# Recognizing a Glutamate Loop on Phosphoribosyl-AMP Cyclohydrolase

A glutamate on a surface loop distinguished this site on the target, phosphoribosyl-AMP cyclohydrolase. The site also included a phenylalanine, several aliphatic side chains and a helix bearing an arginine. Variants of a 69-residue helical minibinder were compared against this surface. The structures were computed, not measured, so every effect on binding is a prediction.

Target sequence: MQIDFSKLDGLIPAVVQDDDSNEVLMVGFMNEEALARTRASGFATFFSRTRNTMWMKGETSGNLLKVRRLLIDCDVDTVLVRVERLGDGNVCHTGERTCFFRTLDEMTPDADRQLVEQAR

Starting binder: NLAERYKERLTELVRQLIDVVVRVEDEKERKRRLNKIIRKIEKILNKTKDPEVKRMAETIIKAGRIMLQ

The predicted pose of the binder on its target:
């Protein structure tokens, strides 16, 4: 059974989870080479759709993600990357420990305007 | 500034560690190249006064040692 990269134009989603706490840290994308580099090095490497290039998570901060387990979903088109966080452990570029720190209730089209008008 | 130049250099050095692991098939040569890169990171660690650069260098050295195993 081969990993199915065909559904997203050569990419698969990569769900990243802290192996100790079970927190979901981020979702990235991997092409075939990014997955191969992740497997060979033991450090999570993704493909940036915006920059059209591979990048190792944490390469500019030192907050690397050491792979402990790689799992594939039942359709063979999504990878689960269970990791140990190195460095200070902050994953999000905003400084938070995970990229999932805002609720969708705050993301209505006029949310910021409503908050200002309510004098909160 | 000097701290940002060190961080850019450390970013390049960690990319080099990964490239060696991926591309160099011979175990002896791979370990030789990994150690050479780790020594360059150690030089930065010893020179810098910036605590953030120190933490980054220490973490990358740890990663390089994991790759040596």
């Amino acid at each position: 059974m081969q990993i199915d990269f065909s559904k997203l134009d050569g990419l698969i989603p990569a769900v990243v989870q802290d192996d100790d706490s079970n927190e979901v840290l981020m979702v990235g994308f991997m092409n075939e080479e990014a997955l191969a580099r992740t497997r060979a090095s033991g450090f999570a490497t993704f493909f940036s759709r915006t920059r059209n290039t591979m990048w190792m998570k944490g390469e500019t901060s030192g907050n690397l993600l050491k792979v402990r387990r790689l799992l594939i979903d039942c359709d063979v088109d999504t990878v689960l990357v269970r990791v140990e966080r190195l460095g200070d452990g902050n994953v999000c570029h905003t400084g938070e420990r995970t990229c999932f720190f805002r609720t969708l209730d705050e993301m209505t089209p006029d949310a910021d305007r409503q908050l200002v008008e309510q004098a909160r | 500034n000097l701290a940002e130049r060190y961080k850019e250099r450390l970013t390049e050095l960690v990319r080099q560690l990964i490239d060696v692991v991926v591309r160099v098939e011979d175990e002896k040569e791979r370990k030789r190249r990994l150690n050479k890169i780790i020594r360059k990171i150690e030089k930065i660690l010893n020179k810098t006064k910036d605590p953030e650069v120190k933490r980054m260098a220490e973490t990358i050295i740890k990663a390089g040692r994991i790759m040596l195993q």

The binder's first helix ran from target Glu59 to Arg37, while its third helix lay against target Phe43 and neighboring loops. Each candidate was compared with the parent sequence, meaning the best design at that point.

## Ile18→Val

Ile18→Val was predicted to stabilize the complex and was carried forward. In the first helix, valine rested against target Ser41 and Met56, just as isoleucine had. The smaller branched side chain may have fitted more comfortably, but the unchanged contacts did not explain the gain.

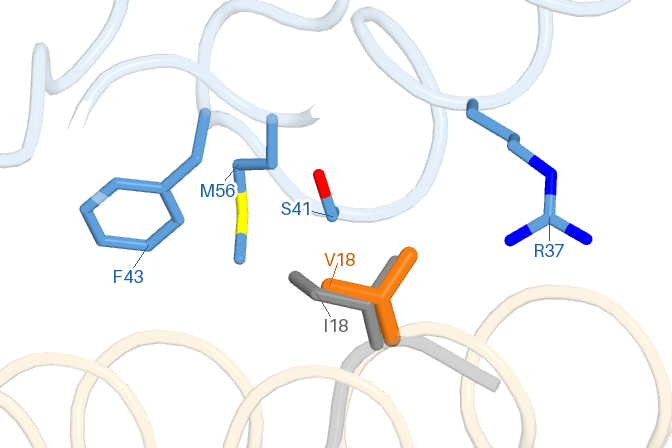
Ile18→Val, with the old side chain in gray, the new one in orange, and target Arg37, Ser41, Phe43 and Met56 in blue. Each close-up shows one of several predicted models, with close polar atoms joined by dashes; only those that persist from model to model count as bonds in the text.

## Arg15→Ala

Arg15→Ala gave a far poorer predicted binder. The first-helix arginine had formed a salt bridge with target Glu59, and the alanine candidate could not be placed reliably on the target. A methyl group cannot hydrogen-bond to a carboxylate, so the loss of a polar partner was a plausible cause.

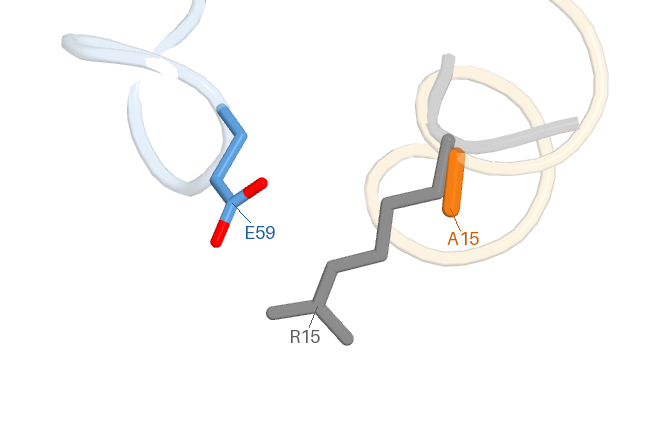
Arg15→Ala, overlaid on the parent's pose beside target Glu59.

## Thr11→Asn

The calculation strongly disfavored Thr11→Asn. From the first helix, threonine had hydrogen-bonded to the backbone of target Glu59 and touched both Glu59 and Thr60. With asparagine, no dependable binding arrangement emerged. Its amide can also form hydrogen bonds, so threonine's particular reach and shape probably mattered.

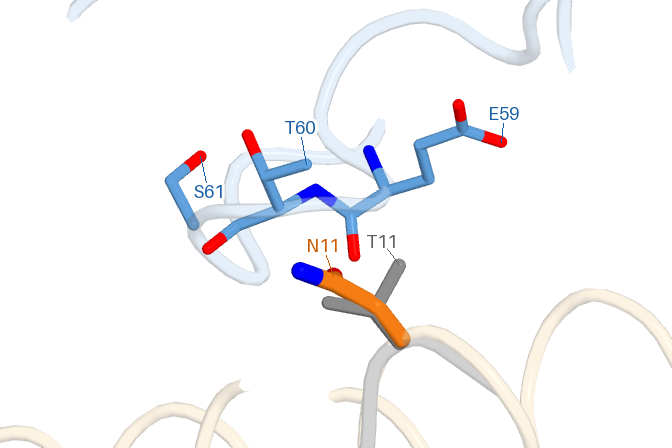
Thr11→Asn, superimposed on the parent's pose near target Glu59, Thr60 and Ser61.

## Val21→Ile

Val21→Ile was predicted to destabilize the complex. Valine had met Ala40 on the target helix, and isoleucine reached Ser41 as well. The wider contact brought no benefit, perhaps because the added carbon crowded the facing helices.

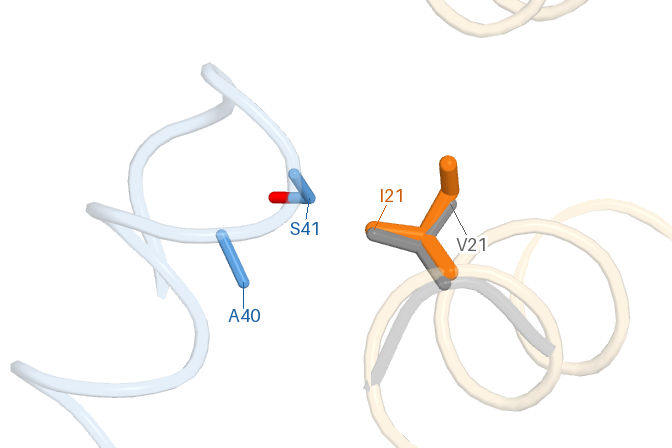
Val21→Ile beside target Ala40 and Ser41.

## Asp19→Glu

The Asp19→Glu candidate was a much poorer predicted binder. The first-helix aspartate had made a salt bridge with target Arg37, whereas glutamate left the binder's placement uncertain. Since the charge was conserved, the extra length or flexibility was the likely difficulty.

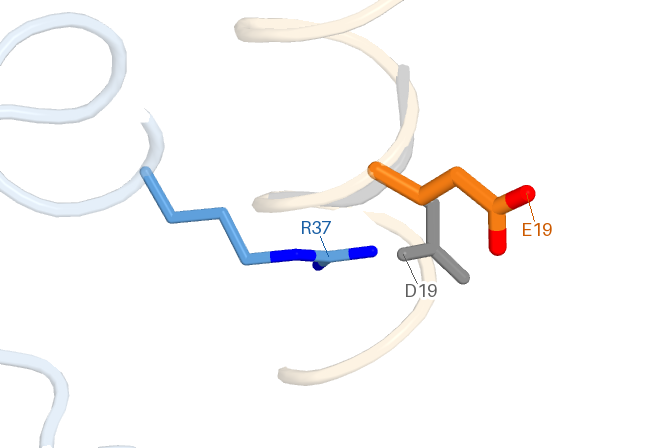
Asp19→Glu, overlaid on the parent's pose next to target Arg37.

## Met67→His

Met67→His was predicted to destabilize the complex severely. Near the end of the third helix, methionine had lain against target Phe43, but histidine yielded no trustworthy model of the complex. A rigid, polar ring was presumably a poor replacement for a pliable nonpolar chain.

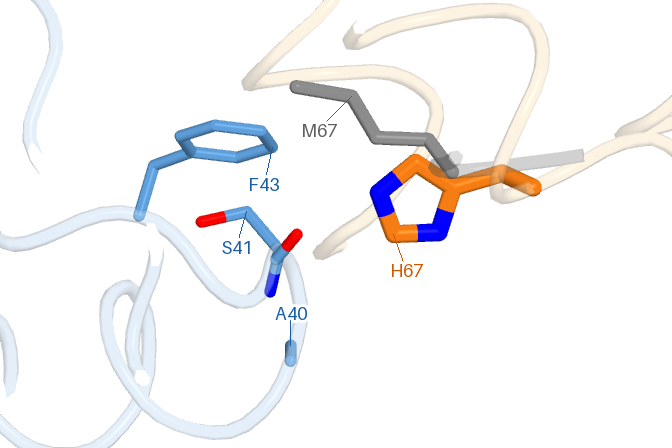
Met67→His, laid over the parent's pose near target Ala40, Ser41 and Phe43.

## Thr59→His

Thr59→His left predicted binding about the same and was not adopted. In the third helix, threonine had contacted target Leu86 and Gly87. Histidine retained Gly87 and hydrogen-bonded to the backbone of target Gly62, while binder Lys62 took up the contact with Leu86. The exchange appeared to be an even one.

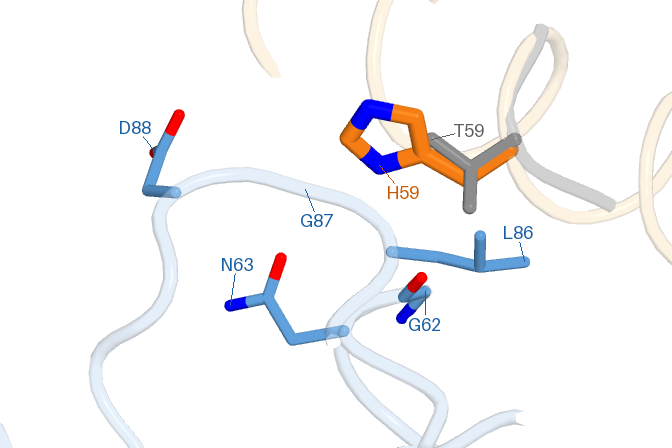
Thr59→His among target Gly62, Asn63, Leu86, Gly87 and Asp88.

## Arg15→Asn/Thr59→Tyr

Arg15→Asn/Thr59→Tyr was heavily disfavored by the calculation. The parent's arginine had paired with target Glu59 and its threonine had touched target Leu86 and Gly87, but this candidate found no convincing position. The lost charge, the bulky ring or both could have been responsible.

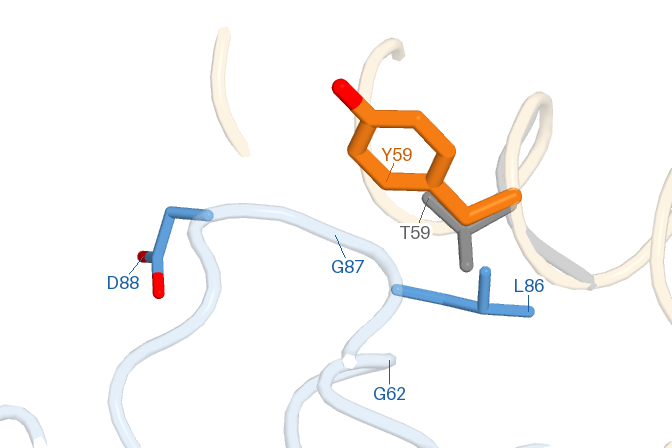
Thr59→Tyr, overlaid on the parent's pose near target Gly62, Leu86, Gly87 and Asp88.

## Arg15→Asn/Ile66→Tyr

Arg15→Asn/Ile66→Tyr gave a better predicted binder, which became the parent sequence. Asparagine replaced the salt bridge to target Glu59 with a hydrogen bond, and tyrosine kept isoleucine's third-helix contacts with target Phe43 and Lys66. Neither substitution could be credited alone. Positive charge at binder position 15 was evidently dispensable here, which cast suspicion on Tyr59 in the preceding candidate.

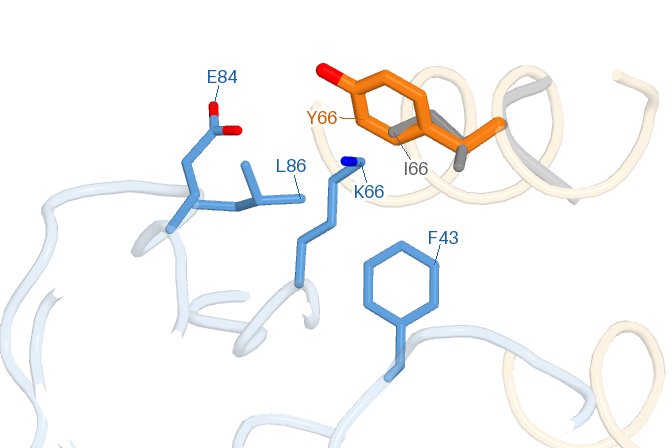
Ile66→Tyr beside target Phe43, Lys66, Glu84 and Leu86.

## Ile60→Phe

The calculation favored Ile60→Phe, and it was retained. Isoleucine had made no consistent contact with the target, whereas phenylalanine reached from the third helix to target Glu59, Gly62 and Leu64, probably filling unused space. Nearby, binder Thr59 exchanged target Gly87 for Leu64, binder Met67 gained target Ser41, and binder Met56 lost target Ser61.

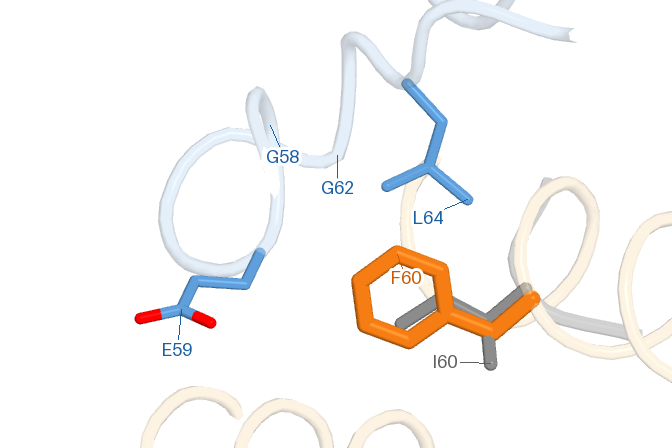
Ile60→Phe with target Gly58, Glu59, Gly62 and Leu64.

## Tyr66→Ile

The reversal Tyr66→Ile was roughly neutral in the calculation, so tyrosine stayed. Both side chains lay against target Phe43 and Lys66. The ring seemed unnecessary in this background, hinting that Asn15 had contributed to the earlier paired gain.

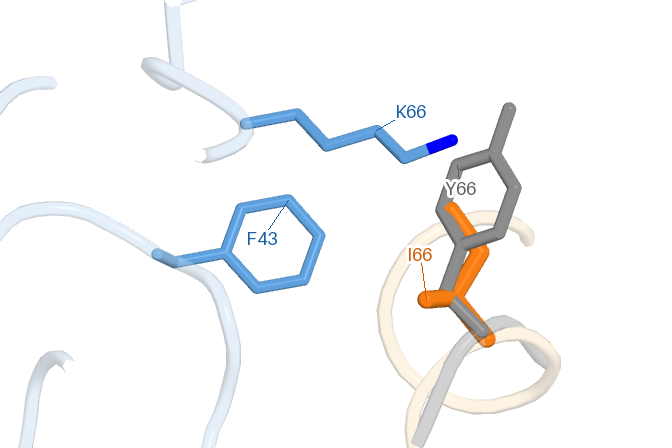
Tyr66→Ile beside target Phe43 and Lys66.

## Arg55→Lys

Arg55→Lys made little difference to predicted stability and was set aside. The third-helix arginine had no lasting partner on the target. Lysine touched target Asp88, but formed no salt bridge, and this peripheral contact apparently added little.

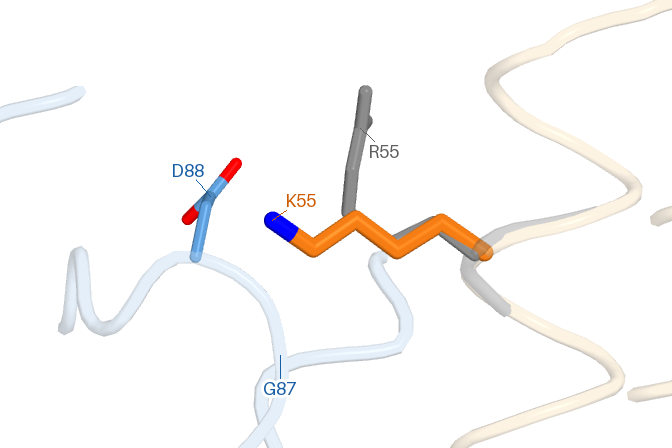
Arg55→Lys near target Gly87 and Asp88.

## Arg55→Asn

Arg55→Asn was neither favored nor disfavored by the calculation, and arginine remained. Neither residue engaged the target steadily, which suggested that charge and length mattered little here.

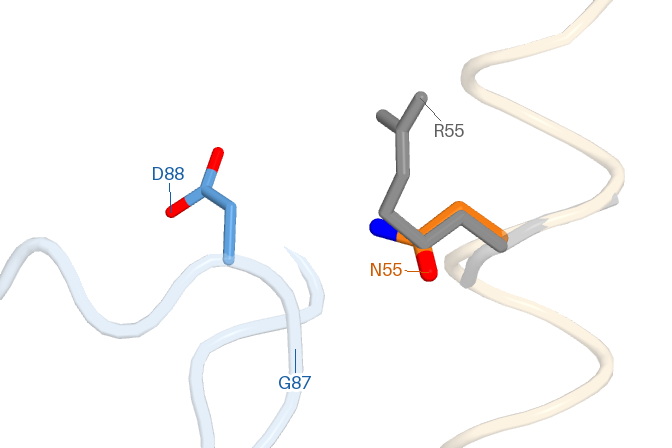
Arg55→Asn near target Gly87 and Asp88.

## Leu45→Ala

Leu45→Ala produced a comparable predicted binder and was not kept. The position lay in the second helix, away from the interface, where neither side chain made sustained contact with the target.

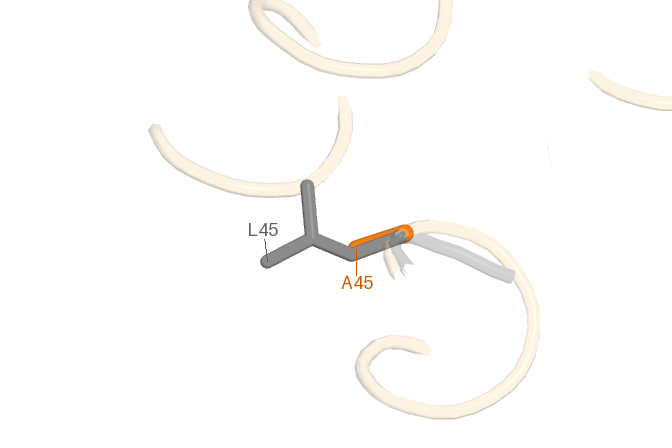
Leu45→Ala, with no target residue close enough to be drawn.

## Met56→Glu

Met56→Glu was predicted to destabilize the complex. The binder's third-helix methionine had leaned on target Thr60, and glutamate met Ser61 instead. Bringing a carboxylate against this loop without a positive partner may have incurred a desolvation cost.

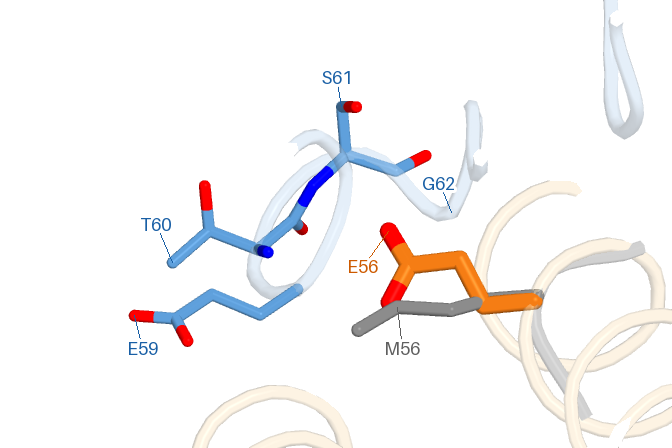
Met56→Glu beside target Glu59, Thr60, Ser61 and Gly62.

## Thr59→Ser

With Thr59→Ser, predicted binding was essentially unchanged, and the parent sequence stood. Serine gave up threonine's contacts with target Leu64 and Leu86 for a hydrogen bond to the backbone of Gly62. Binder Met56 regained target Ser61, while binder Met67 lost target Ser41. As with histidine, a polar contact may have offset lost packing.

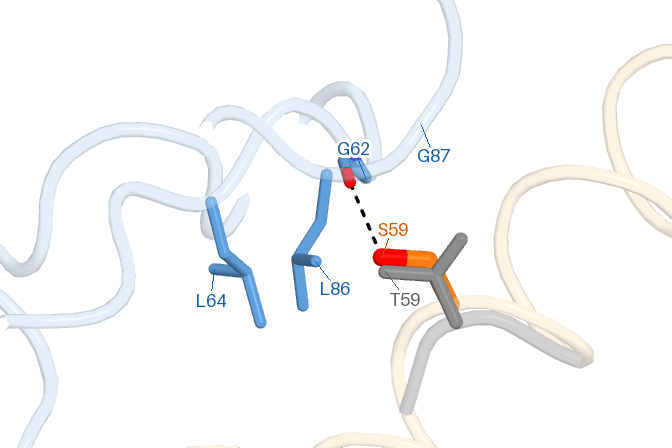
Thr59→Ser among target Gly62, Leu64, Leu86 and Gly87.

## Val22→Asp/Tyr66→Glu

Val22→Asp/Tyr66→Glu was disfavored by the calculation. In the first helix, aspartate added a salt bridge to valine's contact with target Arg37. In the third, glutamate formed one with target Lys66 but lost tyrosine's contact with Phe43. Exposed ion pairs often repay little, and these may not have compensated for the lost nonpolar surface, although the two effects could not be separated.

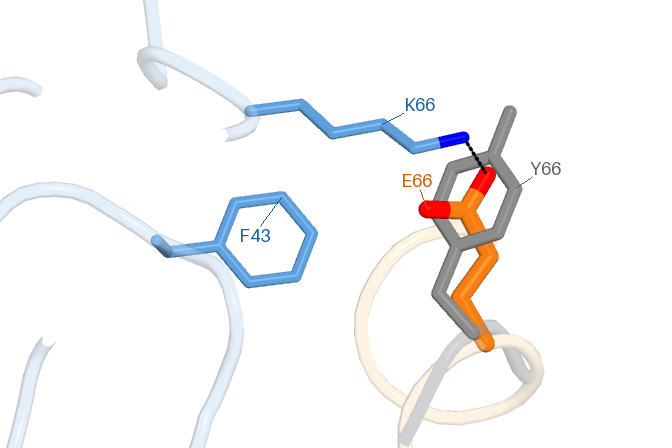
Tyr66→Glu beside target Phe43 and Lys66.

## Phe60→Glu

Phe60→Glu yielded a poorer predicted binder. The ring had spanned target Glu59, Gly62 and Leu64, whereas glutamate only grazed the like-charged Glu59. Binder Met56 recovered its contact with target Ser61, apparently too little to replace the aromatic packing.

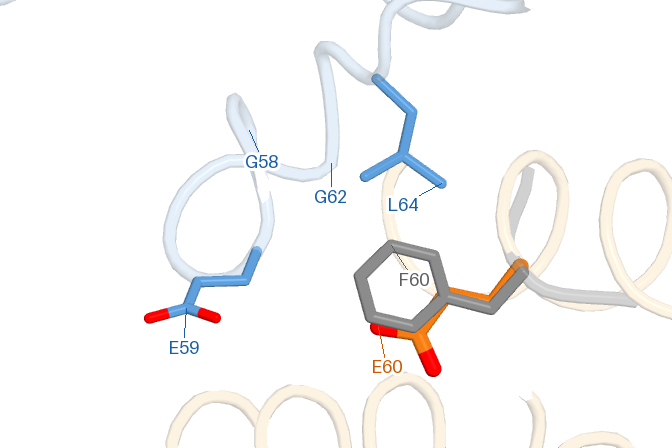
Phe60→Glu with target Gly58, Glu59, Gly62 and Leu64.

## Val22→Trp

Val22→Trp was predicted to destabilize the complex. Tryptophan preserved valine's contact with target Arg37 and extended to Ala36. As at binder position 21, a larger side chain touched more yet fared worse, possibly by disturbing the fit between helices.

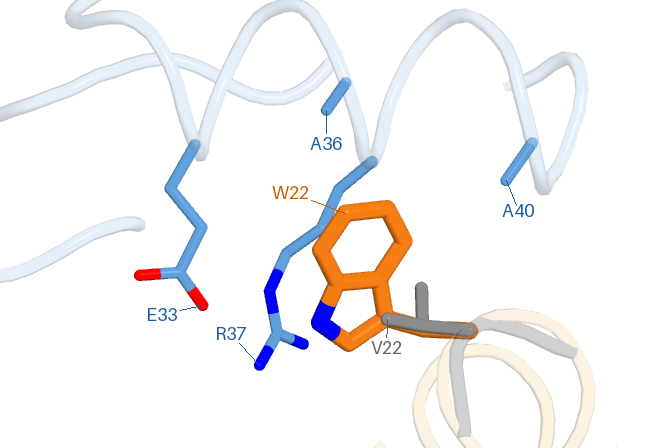
Val22→Trp against target Glu33, Ala36, Arg37 and Ala40.

## Ile18→Val/Arg15→Asn/Ile66→Tyr/Ile60→Phe

The best design overall carried Ile18→Val/Arg15→Asn/Ile66→Tyr/Ile60→Phe. It was a far better predicted binder than the start, and its interface was modeled with confidence.

Final binder: NLAERYKERLTELVNQLVDVVVRVEDEKERKRRLNKIIRKIEKILNKTKDPEVKRMAETFIKAGRYMLQ

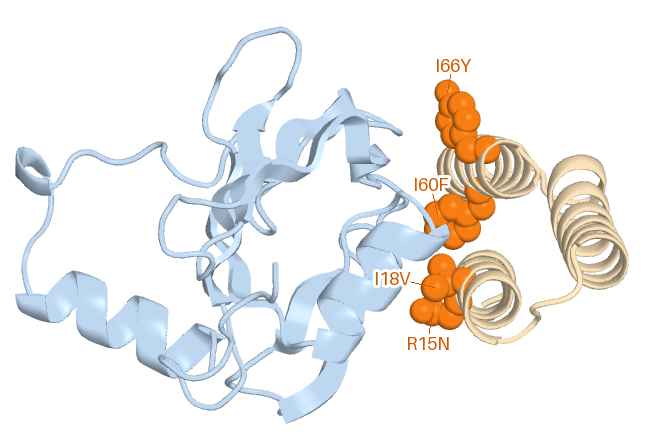
The final complex, with the target in pale blue, the binder in pale orange, and side chains that differ from the start as orange spheres.

## What the target asked of a binder

In the binder's first helix, the predictions favored closely matched polar partners: Thr11 for the backbone of target Glu59, Asn15 as a further hydrogen-bond partner for that residue, and Asp19 for target Arg37. Compact valines were preferred at binder positions 18, 21 and 22, facing the target helix.

In the third helix, they favored nonpolar packing, with Phe60 reaching target Gly62 and Leu64, Met56 against target Thr60, and Met67 against target Phe43. Binder position 66 accepted tyrosine or isoleucine, position 59 accepted threonine, serine or histidine, and positions 45 and 55 were indifferent to the substitutions tried.

The calculations argued against asparagine at binder position 11, alanine at 15, glutamate at 19, histidine at 67, added bulk at 21 or 22, and acidic replacements for nonpolar interface residues. An extra contact or salt bridge was not in itself enough to improve predicted binding.